# Mutations in an antibody Fv modelled against a Hyphomicrobiales site-specific integrase

Target, a site-specific integrase from Hyphomicrobiales (possibly one domain of it): MRLYDRAGRRLYLNRAERKQFARSARAESPAMYLLCLTLLYTGCRISEALALTPQSFQRSSLSLSLVTLKRRRPGVVREIPVPRDLFAALDRVPEAPTSRLFPVHRATAWRMVKAVLARASISGAQAMPKGLRHGFGVNAIQCGVPLNLLARWMGHANMKTTAIYADATGPEERQIAARMW

Starting Fv: VH: QVQLVQSGAEVKKPGASVKVSCKASGYVSMLHETSWVRQAPGQGIEWMGWIKFLDDGTNYAQKVQGRVTMTTDRSTSTAYMDLRSLRSDDTAVYYCARSELDFTKSQIVNLGMDVWGQGTTVTVSS VL: DVVMTQSPLSLPVTLGQPASISCRSSQSLVDSDGDTYLNWFQQRPGQSPRRLIYKASNRDSGVPDRFSGSGSGTDFTLKISRVEAEDVGFYYCMQSLRTSSTFGGGTKVEIK

Computed backbone of the complex, before any changes:
């Protein structure tokens, strides 16, 4: 797993592209817009977002419970905090307690995400759902999130998987170090 | 419970600029619009524009187009309104307000401004 | 731009009596889903505005039930069923259908 391909092209959405993705997603239905924002701010896989139900809400911590799909053992759950207003918008979606928040096929959601990326003028190797997930990881490190916490949020069983983000250098490195002074 | 706290009163000369801040209660709000309005002495309310924290999208009223810039700082949950080339008729109380959005319909519904700042008096005089 | 016109501009009222404020828009405020994008705000003397009504008829949290909104399309009404002393101040309608919001000119409510 890597953040650049052999030609040196970026495989993740940078901060500007994340903003353009969010703006472009506004053109979708409200439910699909919220799906896009969920992918953006949790870094989860499409299949993980599509499994969300009203039972996934952890109201005391304003977090979502996600079932980790790329583990050897089924049923591993992780919690990811989300922005307060995103949580509130998701919690108001009218669903039966066990109904999926986003009742669409994975292929439909995939095509929608690709269309949103295209409208945002994001066309490189990063223009796919994995690019959103990598963008979440890079953005987290650039904001000073510890690798162990990021590994938990992304559902990585092995720190080697998360370690690809350790070299995401940003202009914030001096600012982060200053917190120790 | 969200509160919006604005910067203090300002006295300016014609031709100067003013930048008013609007800090949310320390939470990050991603989805809603921060609107700016003003109210001249003895007058009604005039909408100036809005900005979104999520994507920095803006929309400005025609009367102030070209003179206003709205920005955000997500790290401090603060929105800013910068008005340039001030004139005496820009004397007013300036308010920020948060728009409430509803995502449960076939389109996003704007429910209007549910939280208001305390106001910032800007006086423009020679 | 949607023009919002309120009447009356000044409304002297008697305590305990009903009061009614009209708002008219230059364009329909109803969208394709049938939602109406009309708000009512109260501004007490020396205070910031406060939302009373959203979507033409929905009372905001904490707003007394003596306030009610009605209307559709271009004609809207805010009613106070029994005016109290604390209701003195200015009342504004606002449309939020367009990306650019516009306010009515305001109605001053004062006790006779």
């Amino acid at each position: 797993m890597r953040l650049y391909d052999r030609a040196g092209r970026r495989l993740y959405l940078n901060r500007a592209e994340r903003k353009q993705f969010a703006r472009s997603a506004r053109a979708e239905s409200p439910a699909m817009y919220l799906l896009c924002l969920t992918l953006l701010y949790t870094g989860c896989r499409i299949s993980e977002a599509l499994a969300l139900t009203p039972q996934s809400f952890q109201r005391s911590s304003l977090s979502l419970s996600l079932v980790t799909l790329k583990r050897r053992r089924p049923g591993v759950v992780r919690e990811i905090p989300v922005p307060r207003d995103l949580f509130a918008a998701l919690d108001r979606v009218p669903e039966a307690p066990t109904s999926r928040l986003f009742p669409v096929h994975r292929a439909t959601a995939w095509r929608m995400v690709k269309a949103v990326l295209a409208r945002a003028s994001i066309s490189g190797a990063q223009a796919m759902p994995k690019g959103l997930r990598h963008g979440f990881g890079v953005n987290a490190i650039q904001c000073g999130v510890p690798l162990n916490l990021l590994a938990r949020w992304m559902g990585h069983a092995n720190m080697k998987t998360t370690a690809i983000y350790a070299d995401a250098t940003g202009p914030e490195e001096r600012q982060i170090a200053a917190r120790m002074w | 419970q969200v509160q919006l706290v604005q910067s203090g009163a300002e006295v300016k000369k014609p031709g100067a600029s003013v930048k008013v801040s609007c800090k949310a209660s320390g939470y990050v709000s991603m989805l809603h619009e921060t609107s700016w309005v003003r109210q001249a002495p003895g007058q009604g309310i005039e909408w100036m524009g809005w900005i979104k924290f999520l994507d920095d999208g803006t929309n400005y009223a025609q009367k102030v187009q070209g003179r206003v810039t709205m920005t955000t700082d997500r790290s401090t949950s603060t929105a800013y309104m910068d008005l340039r080339s001030l004139r005496s008729d820009d004397t007013a109380v300036y308010y920020c307000a948060r728009s409430e959005l509803d995502f449960t319909k076939s389109q996003i519904v704007n429910l209007g401004m549910d939280v208001w700042g305390q106001g910032t008096t800007v006086t423009v005089s020679s | 731009d949607v023009v919002m016109t309120q009447s009356p501009l000044s409304l002297p009222v008697t305590l305990g009596q009903p009061a009614s404020i009209s708002c008219r828009s230059s364009q329909s405020l109803v969208d394709s889903d049938g939602d109406t994008y009309l708000n009512w705000f109260q501004q007490r003397p020396g205070q910031s505005p406060r939302r009373l009504i959203y979507k033409a008829s929905n009372r905001d949290s904490g707003v007394p039930d003596r306030f009610s909104g009605s209307g559709s399309g271009t004609d809207f009404t805010l009613k106070i069923s029994r005016v109290e002393a604390e209701d003195v101040g200015f009342y504004y309608c606002m449309q939020s259908l367009r990306t650019s919001s516009t306010f009515g000119g305001g109605t001053k409510v004062e006790i006779k």

The site is mostly helical. Target Tyr33, Leu34, Leu37, Tyr41, Leu86 and Ala89 form a largely hydrophobic surface, flanked by the basic Lys19, Arg23 and Arg26 and by the stretch from Pro83 to Asp85. In the starting design, CDR-H1 lies against Asp85, CDR-H2 reaches from Tyr41 to the basic residues, and CDR-H3 covers Pro30, Tyr33, Leu34 and Ala89.

Binder residues are marked HC (heavy chain) or LC (light chain), and unmarked residues belong to the target. Numbering is sequential along each chain and follows no antibody scheme. All structures and outcomes here are computed, and none is measured. Each variant is built on and compared with the reference, the best design up to that point.

## HC D56N and HC F103W

This variant ranks far lower than the starting design and yields no reliable model of the complex. In the reference, HC Asp56 forms a salt bridge with Lys19, while HC Phe103 rests against Tyr33, Leu34 and Ala89. Asparagine removes the charge, and the larger indole of tryptophan may not fit the hydrophobic surface. Either could be responsible.

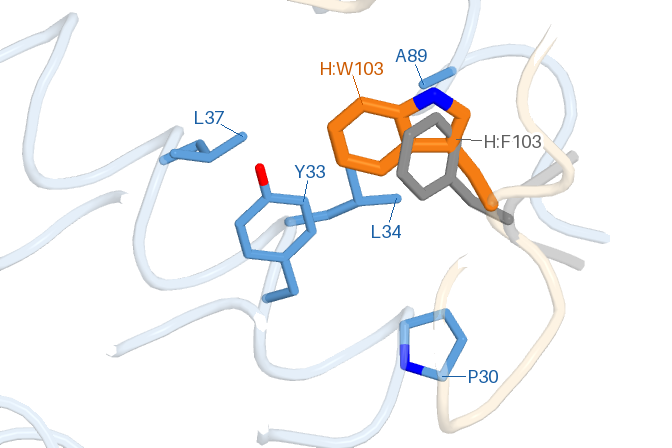
HC F103W, overlaid on the reference pose near Tyr33, Leu34 and Ala89, with the old side chain gray, the new one orange and target residues blue. In every panel, a dashed line is a polar contact in that particular model; the text counts only contacts that most of the models share.

## HC S29N

HC S29N is predicted to strengthen binding and becomes the reference. The hydrogen bond from HC Ser29 to Asp85 gives way to only marginal contact from the asparagine, while nearby HC Leu31 gains contact with Leu86. The benefit may therefore be indirect, through a small resettling of CDR-H1.

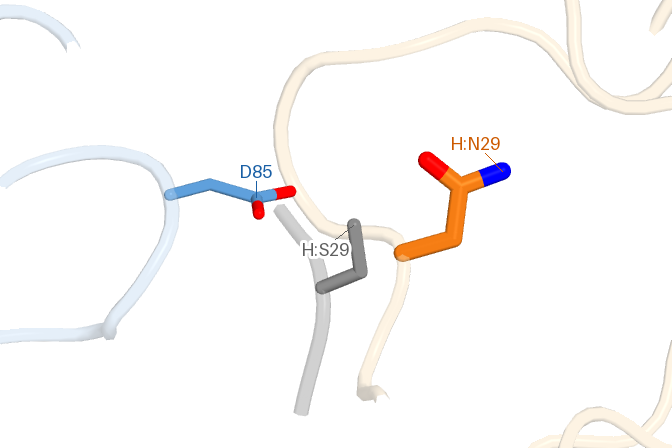
HC S29N beside target Asp85.

## HC L31A

Shortening this CDR-H1 side chain is predicted to be severely damaging, and the Fv can no longer be placed with confidence. HC Leu31 lies against Leu37, Asp85 and Leu86, and its backbone hydrogen-bonds to Asp85. Alanine could keep the backbone bond but offers only a methyl group, which suggests that hydrophobic bulk is needed here.

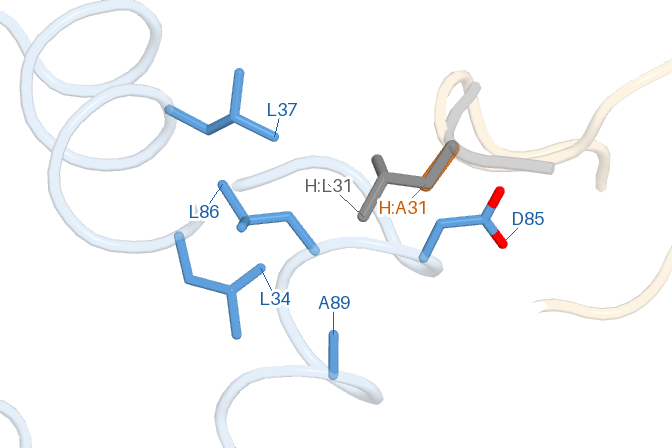
HC L31A, overlaid on the reference pose near Leu37, Asp85 and Leu86.

## HC F103L

With leucine at HC position 103, the Fv is predicted to bind far worse, and its position on the target is uncertain. Leucine remains hydrophobic but lacks the broad, flat ring that HC Phe103 presents to Tyr33, Leu34 and Ala89. Since nothing else changes, this CDR-H3 position appears to depend on size and shape as well as hydrophobicity.

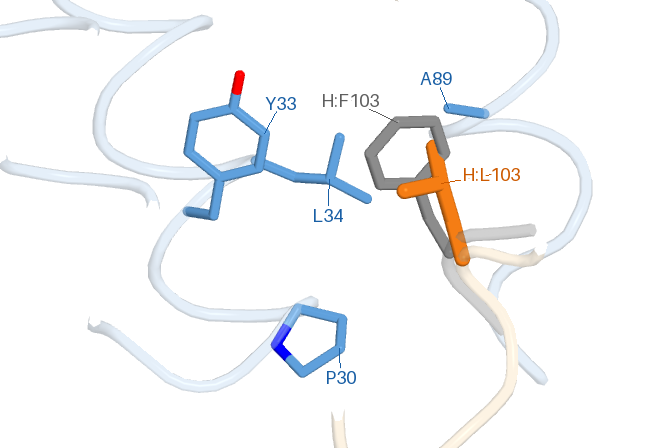
HC F103L with target Pro30, Tyr33, Leu34 and Ala89.

## HC L31F and HC E33D

The pair ranks far lower, with no dependable binding mode. HC L31F introduces a larger ring beside Leu37 and Leu86. HC E33D shortens an acidic side chain that pairs with Arg26 in the starting design but has no stable partner in the current reference. This variant alone cannot show which mutation is at fault.

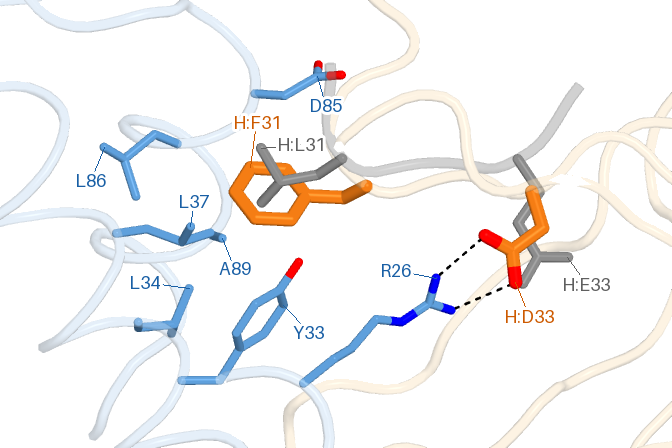
HC L31F and HC E33D with target residues including Arg26, Leu37, Asp85 and Leu86.

## HC M30I and HC L31F

These adjacent mutations are predicted to weaken binding greatly, and again the pose is unresolved. HC Met30 reaches Tyr41 and Pro83 while its backbone hydrogen-bonds to Asp85. Isoleucine is shorter and branches close to the backbone, so it may not span that distance, although the phenylalanine next door could also contribute.

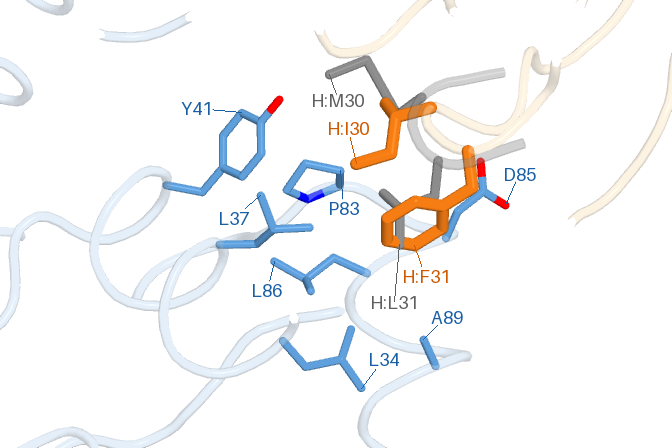
HC M30I and HC L31F near target Leu37, Tyr41, Pro83 and Asp85.

## HC L31F and HC E100L

This combination is predicted to be advantageous, and both mutations enter the reference. HC Phe31 keeps contact with Leu37 and Asp85, though the backbone bond at this position drops out. HC Asn29 now hydrogen-bonds to Asp85, and HC Met30 gains Leu86. Contacts from HC Leu54 to Ala22 and from HC Thr104 to Arg92 are lost.

Neither glutamate nor leucine at HC position 100 touches the target consistently, so any effect there is presumably indirect. Credit cannot be divided, but phenylalanine evidently can fit at HC position 31. Its two earlier failures may reflect the accompanying mutations or the absence of HC E100L.

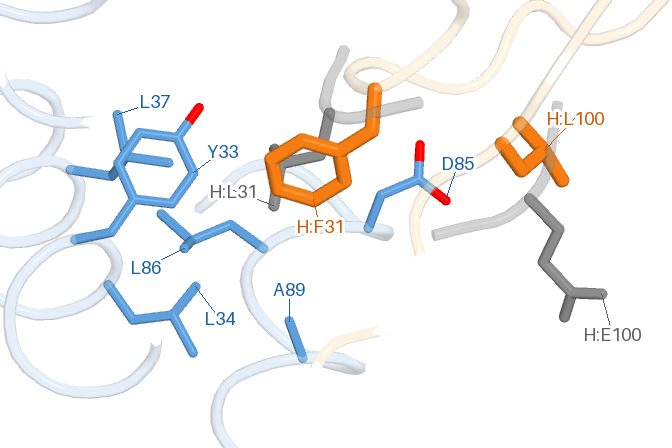
HC L31F and HC E100L, with target residues including Leu37, Asp85 and Leu86.

## HC K105R

HC K105R is predicted to be tolerated, with no clear gain, and the reference is unchanged. Both basic side chains only graze Pro30. Elsewhere, HC Glu33 and HC Leu101 engage Arg26 and HC Phe31 reaches Tyr33, while HC Asp56 loses packing against Lys19. Additional contacts thus do not guarantee a higher rank.

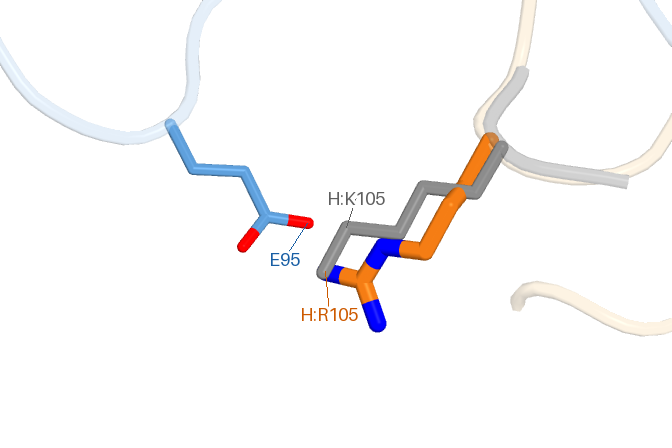
HC K105R shown with target Glu95.

## HC M30I and LC A56L

The variant is predicted to bind much worse. HC Ile30 retains Pro83, Asp85 and the backbone hydrogen bond, but loses Tyr41 and Leu86, both of which methionine reaches. Renewed contact between HC Thr104 and Arg92 does not compensate. LC position 56 makes no lasting target contact with either residue. Inadequate reach at HC position 30 is thus the likelier cause, consistent with the earlier HC M30I variant, though neither isolates it.

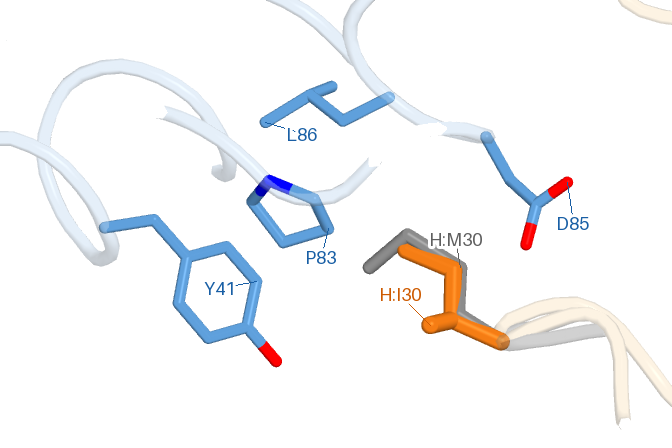
HC M30I with target Tyr41, Pro83, Asp85 and Leu86.

## HC F31I and HC Q107K

Together these mutations rank far lower. HC Ile31 leaves Leu37 and Asp85 for Ala88 and Ala89, and HC Tyr27 loses its hold on Arg84 and Asp85. HC position 107 only brushes Pro30 before and after. The pattern suggests that β-branched isoleucine displaces CDR-H1 where leucine and phenylalanine can be accommodated, although the added lysine charge may also matter.

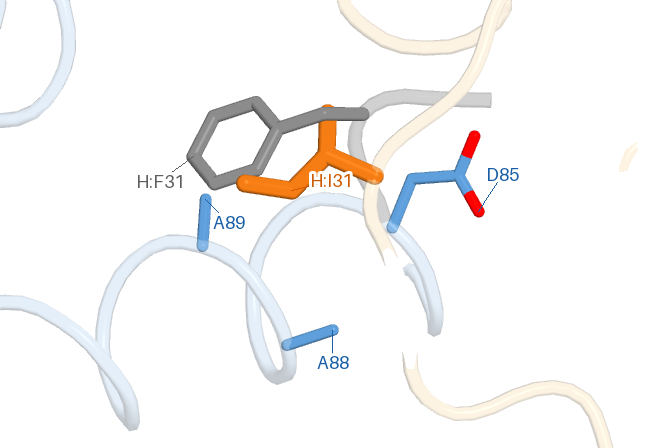
HC F31I near Asp85, Ala88 and Ala89, with the reference overlaid on the variant's pose.

## HC N29S and HC M30F

This variant ranks about level with the reference, which is retained. HC Ser29 keeps the hydrogen bond to Asp85, with less packing. HC Phe30 preserves the backbone bond and reaches Tyr41, Pro83 and Leu86, and HC Phe31 also gains Leu86. An aromatic ring can apparently cover much the same surface as methionine, though opposing effects of the two mutations could be cancelling.

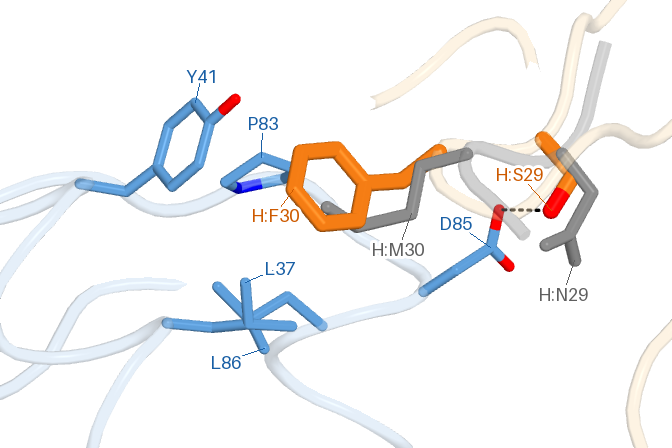
HC N29S and HC M30F with target Tyr41, Pro83, Asp85 and Leu86.

## HC F103W and HC S106V

A large drop in rank follows these CDR-H3 mutations, and no trustworthy complex emerges. HC Ser106 is peripheral, scarcely meeting Pro30, whereas HC Phe103 sits on Tyr33, Leu34 and Ala89. Tryptophan has now fared badly with two different partners, which points to an oversized ring without excluding an effect of valine on the loop.

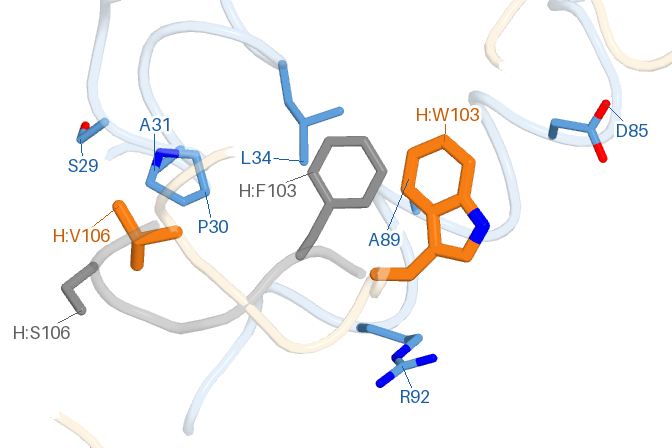
HC F103W and HC S106V, overlaid on the reference pose near Pro30, Leu34, Ala89 and Arg92.

## HC K52A and LC L97F

The Fv is predicted to bind better with this pair, and both mutations are carried forward. HC Lys52 places a positive charge near Arg26, and alanine removes it, leaving little contact. HC Glu33 forms a salt bridge with Arg26, HC Leu101 lies against the same arginine, and HC Phe103 gains Pro30.

Relief of charge repulsion is a plausible explanation, especially as the same Arg26 contacts bring no gain in the HC K105R variant, which retains HC Lys52. LC position 97 has no persistent target contact, but an indirect contribution remains possible.

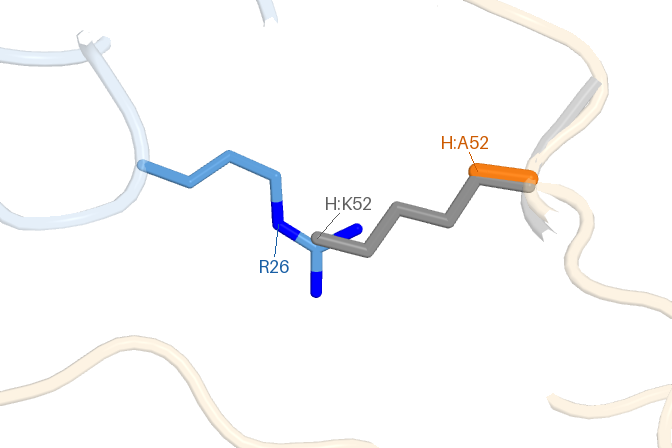
HC K52A beside target Arg26.

## HC F31I and HC G57L

These mutations are predicted to be strongly damaging. HC Ile31 again moves off Leu37, Asp85 and Leu86, this time onto Ala88, Ala89 and Arg92. HC Leu57 contacts Lys19, Ala22, Arg23 and Arg26, where glycine only skims Arg23. The pose shifts, and HC Tyr27 and HC Asn29 lose their hydrogen bonds to Asp85. Either mutation could drive the shift, but the new CDR-H2 contacts do not appear to offset the disruption of CDR-H1.

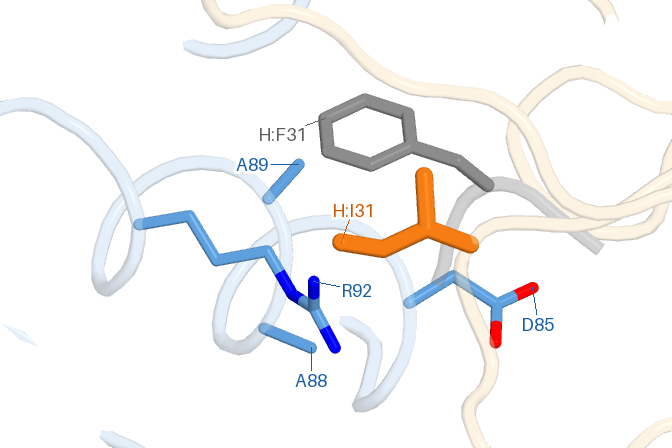
HC F31I near Asp85, Ala88, Ala89 and Arg92, with the reference overlaid on the variant's pose.

## HC F103Y and HC I108V

This pair is predicted to weaken binding. HC Tyr103 keeps Tyr33 and gains a backbone hydrogen bond with Arg92, but loses Pro30, Leu34 and Ala89, perhaps because its hydroxyl suits that nonpolar surface poorly. HC Ile108 spans Arg26, Pro30 and Tyr33, whereas the shorter valine hardly reaches Pro30. HC Leu101 also leaves Arg26, and a new salt bridge from HC Asp55 to that arginine does not rescue the variant. Both mutations may contribute.

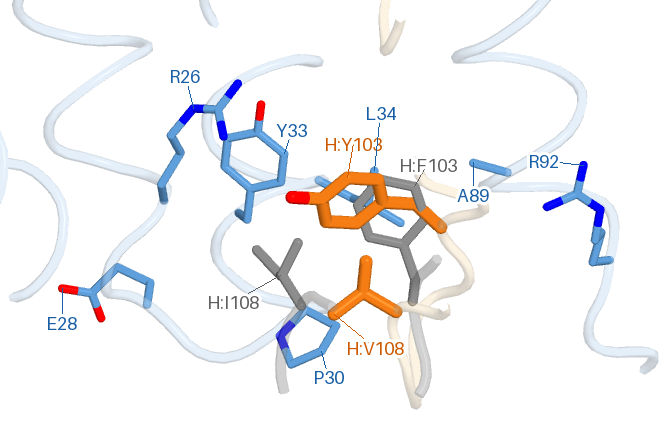
HC F103Y and HC I108V with target residues including Arg26, Pro30, Tyr33, Leu34 and Arg92.

## HC N29P and HC I108V

The variant ranks far lower and has no well-defined pose. Proline cannot donate a hydrogen bond to Asp85 as HC Asn29 does, and it restricts the CDR-H1 backbone. Valine at HC position 108 may again fall short of Arg26 and Tyr33. Their separate effects are unknown.

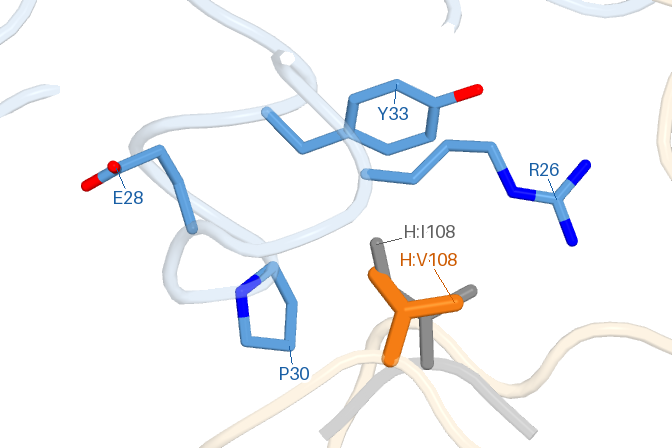
HC I108V with target Arg26, Glu28, Pro30 and Tyr33.

## Final design

The best design is the reference established by HC K52A and LC L97F, and it also carries HC S29N, HC L31F and HC E100L. It ranks far higher than the starting design, and its interface is modelled with confidence.

Final Fv: VH: QVQLVQSGAEVKKPGASVKVSCKASGYVNMFHETSWVRQAPGQGIEWMGWIAFLDDGTNYAQKVQGRVTMTTDRSTSTAYMDLRSLRSDDTAVYYCARSLLDFTKSQIVNLGMDVWGQGTTVTVSS VL: DVVMTQSPLSLPVTLGQPASISCRSSQSLVDSDGDTYLNWFQQRPGQSPRRLIYKASNRDSGVPDRFSGSGSGTDFTLKISRVEAEDVGFYYCMQSFRTSSTFGGGTKVEIK

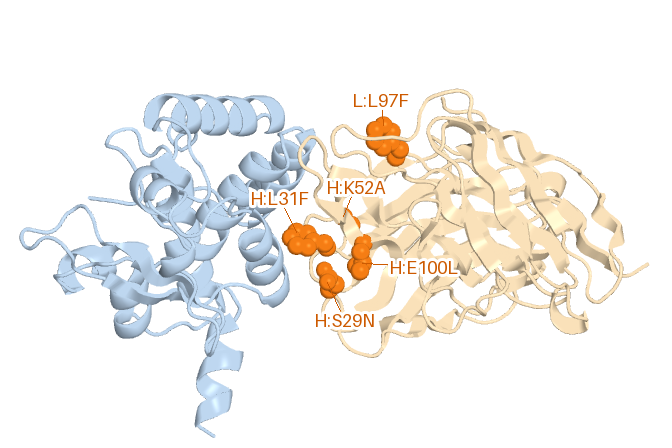
The final complex, with the target pale blue, the binder pale orange and side chains that differ from the start as orange spheres.

## What the predictions favor at this site

The predictions favor hydrophobic side chains of specific shapes at the center of the interface. HC position 103 does best with phenylalanine against Pro30, Tyr33, Leu34 and Ala89. Leucine there is damaging on its own, and every variant with tryptophan or tyrosine ranks lower. HC position 31 suits leucine or, alongside HC Leu100, phenylalanine against Leu37 and Leu86, while alanine and isoleucine are disfavored. HC position 30 appears to need enough reach for Tyr41 and Leu86, which methionine and phenylalanine provide and isoleucine does not. Isoleucine is the safer choice over valine at HC position 108, although that comparison is never isolated.

Around this core, the favored design holds Asp85 through hydrogen bonds from HC Tyr27, HC Asn29 and the HC Met30 backbone. Acidic residues meet the basic rim: HC Glu33 pairs with Arg26, HC Asp56 with Lys19 and HC Asp102 with Arg92. The predictions argue against a positive charge near Arg26, proline at HC position 29, and new peripheral contacts that come at the cost of the CDR-H1 hold on Asp85.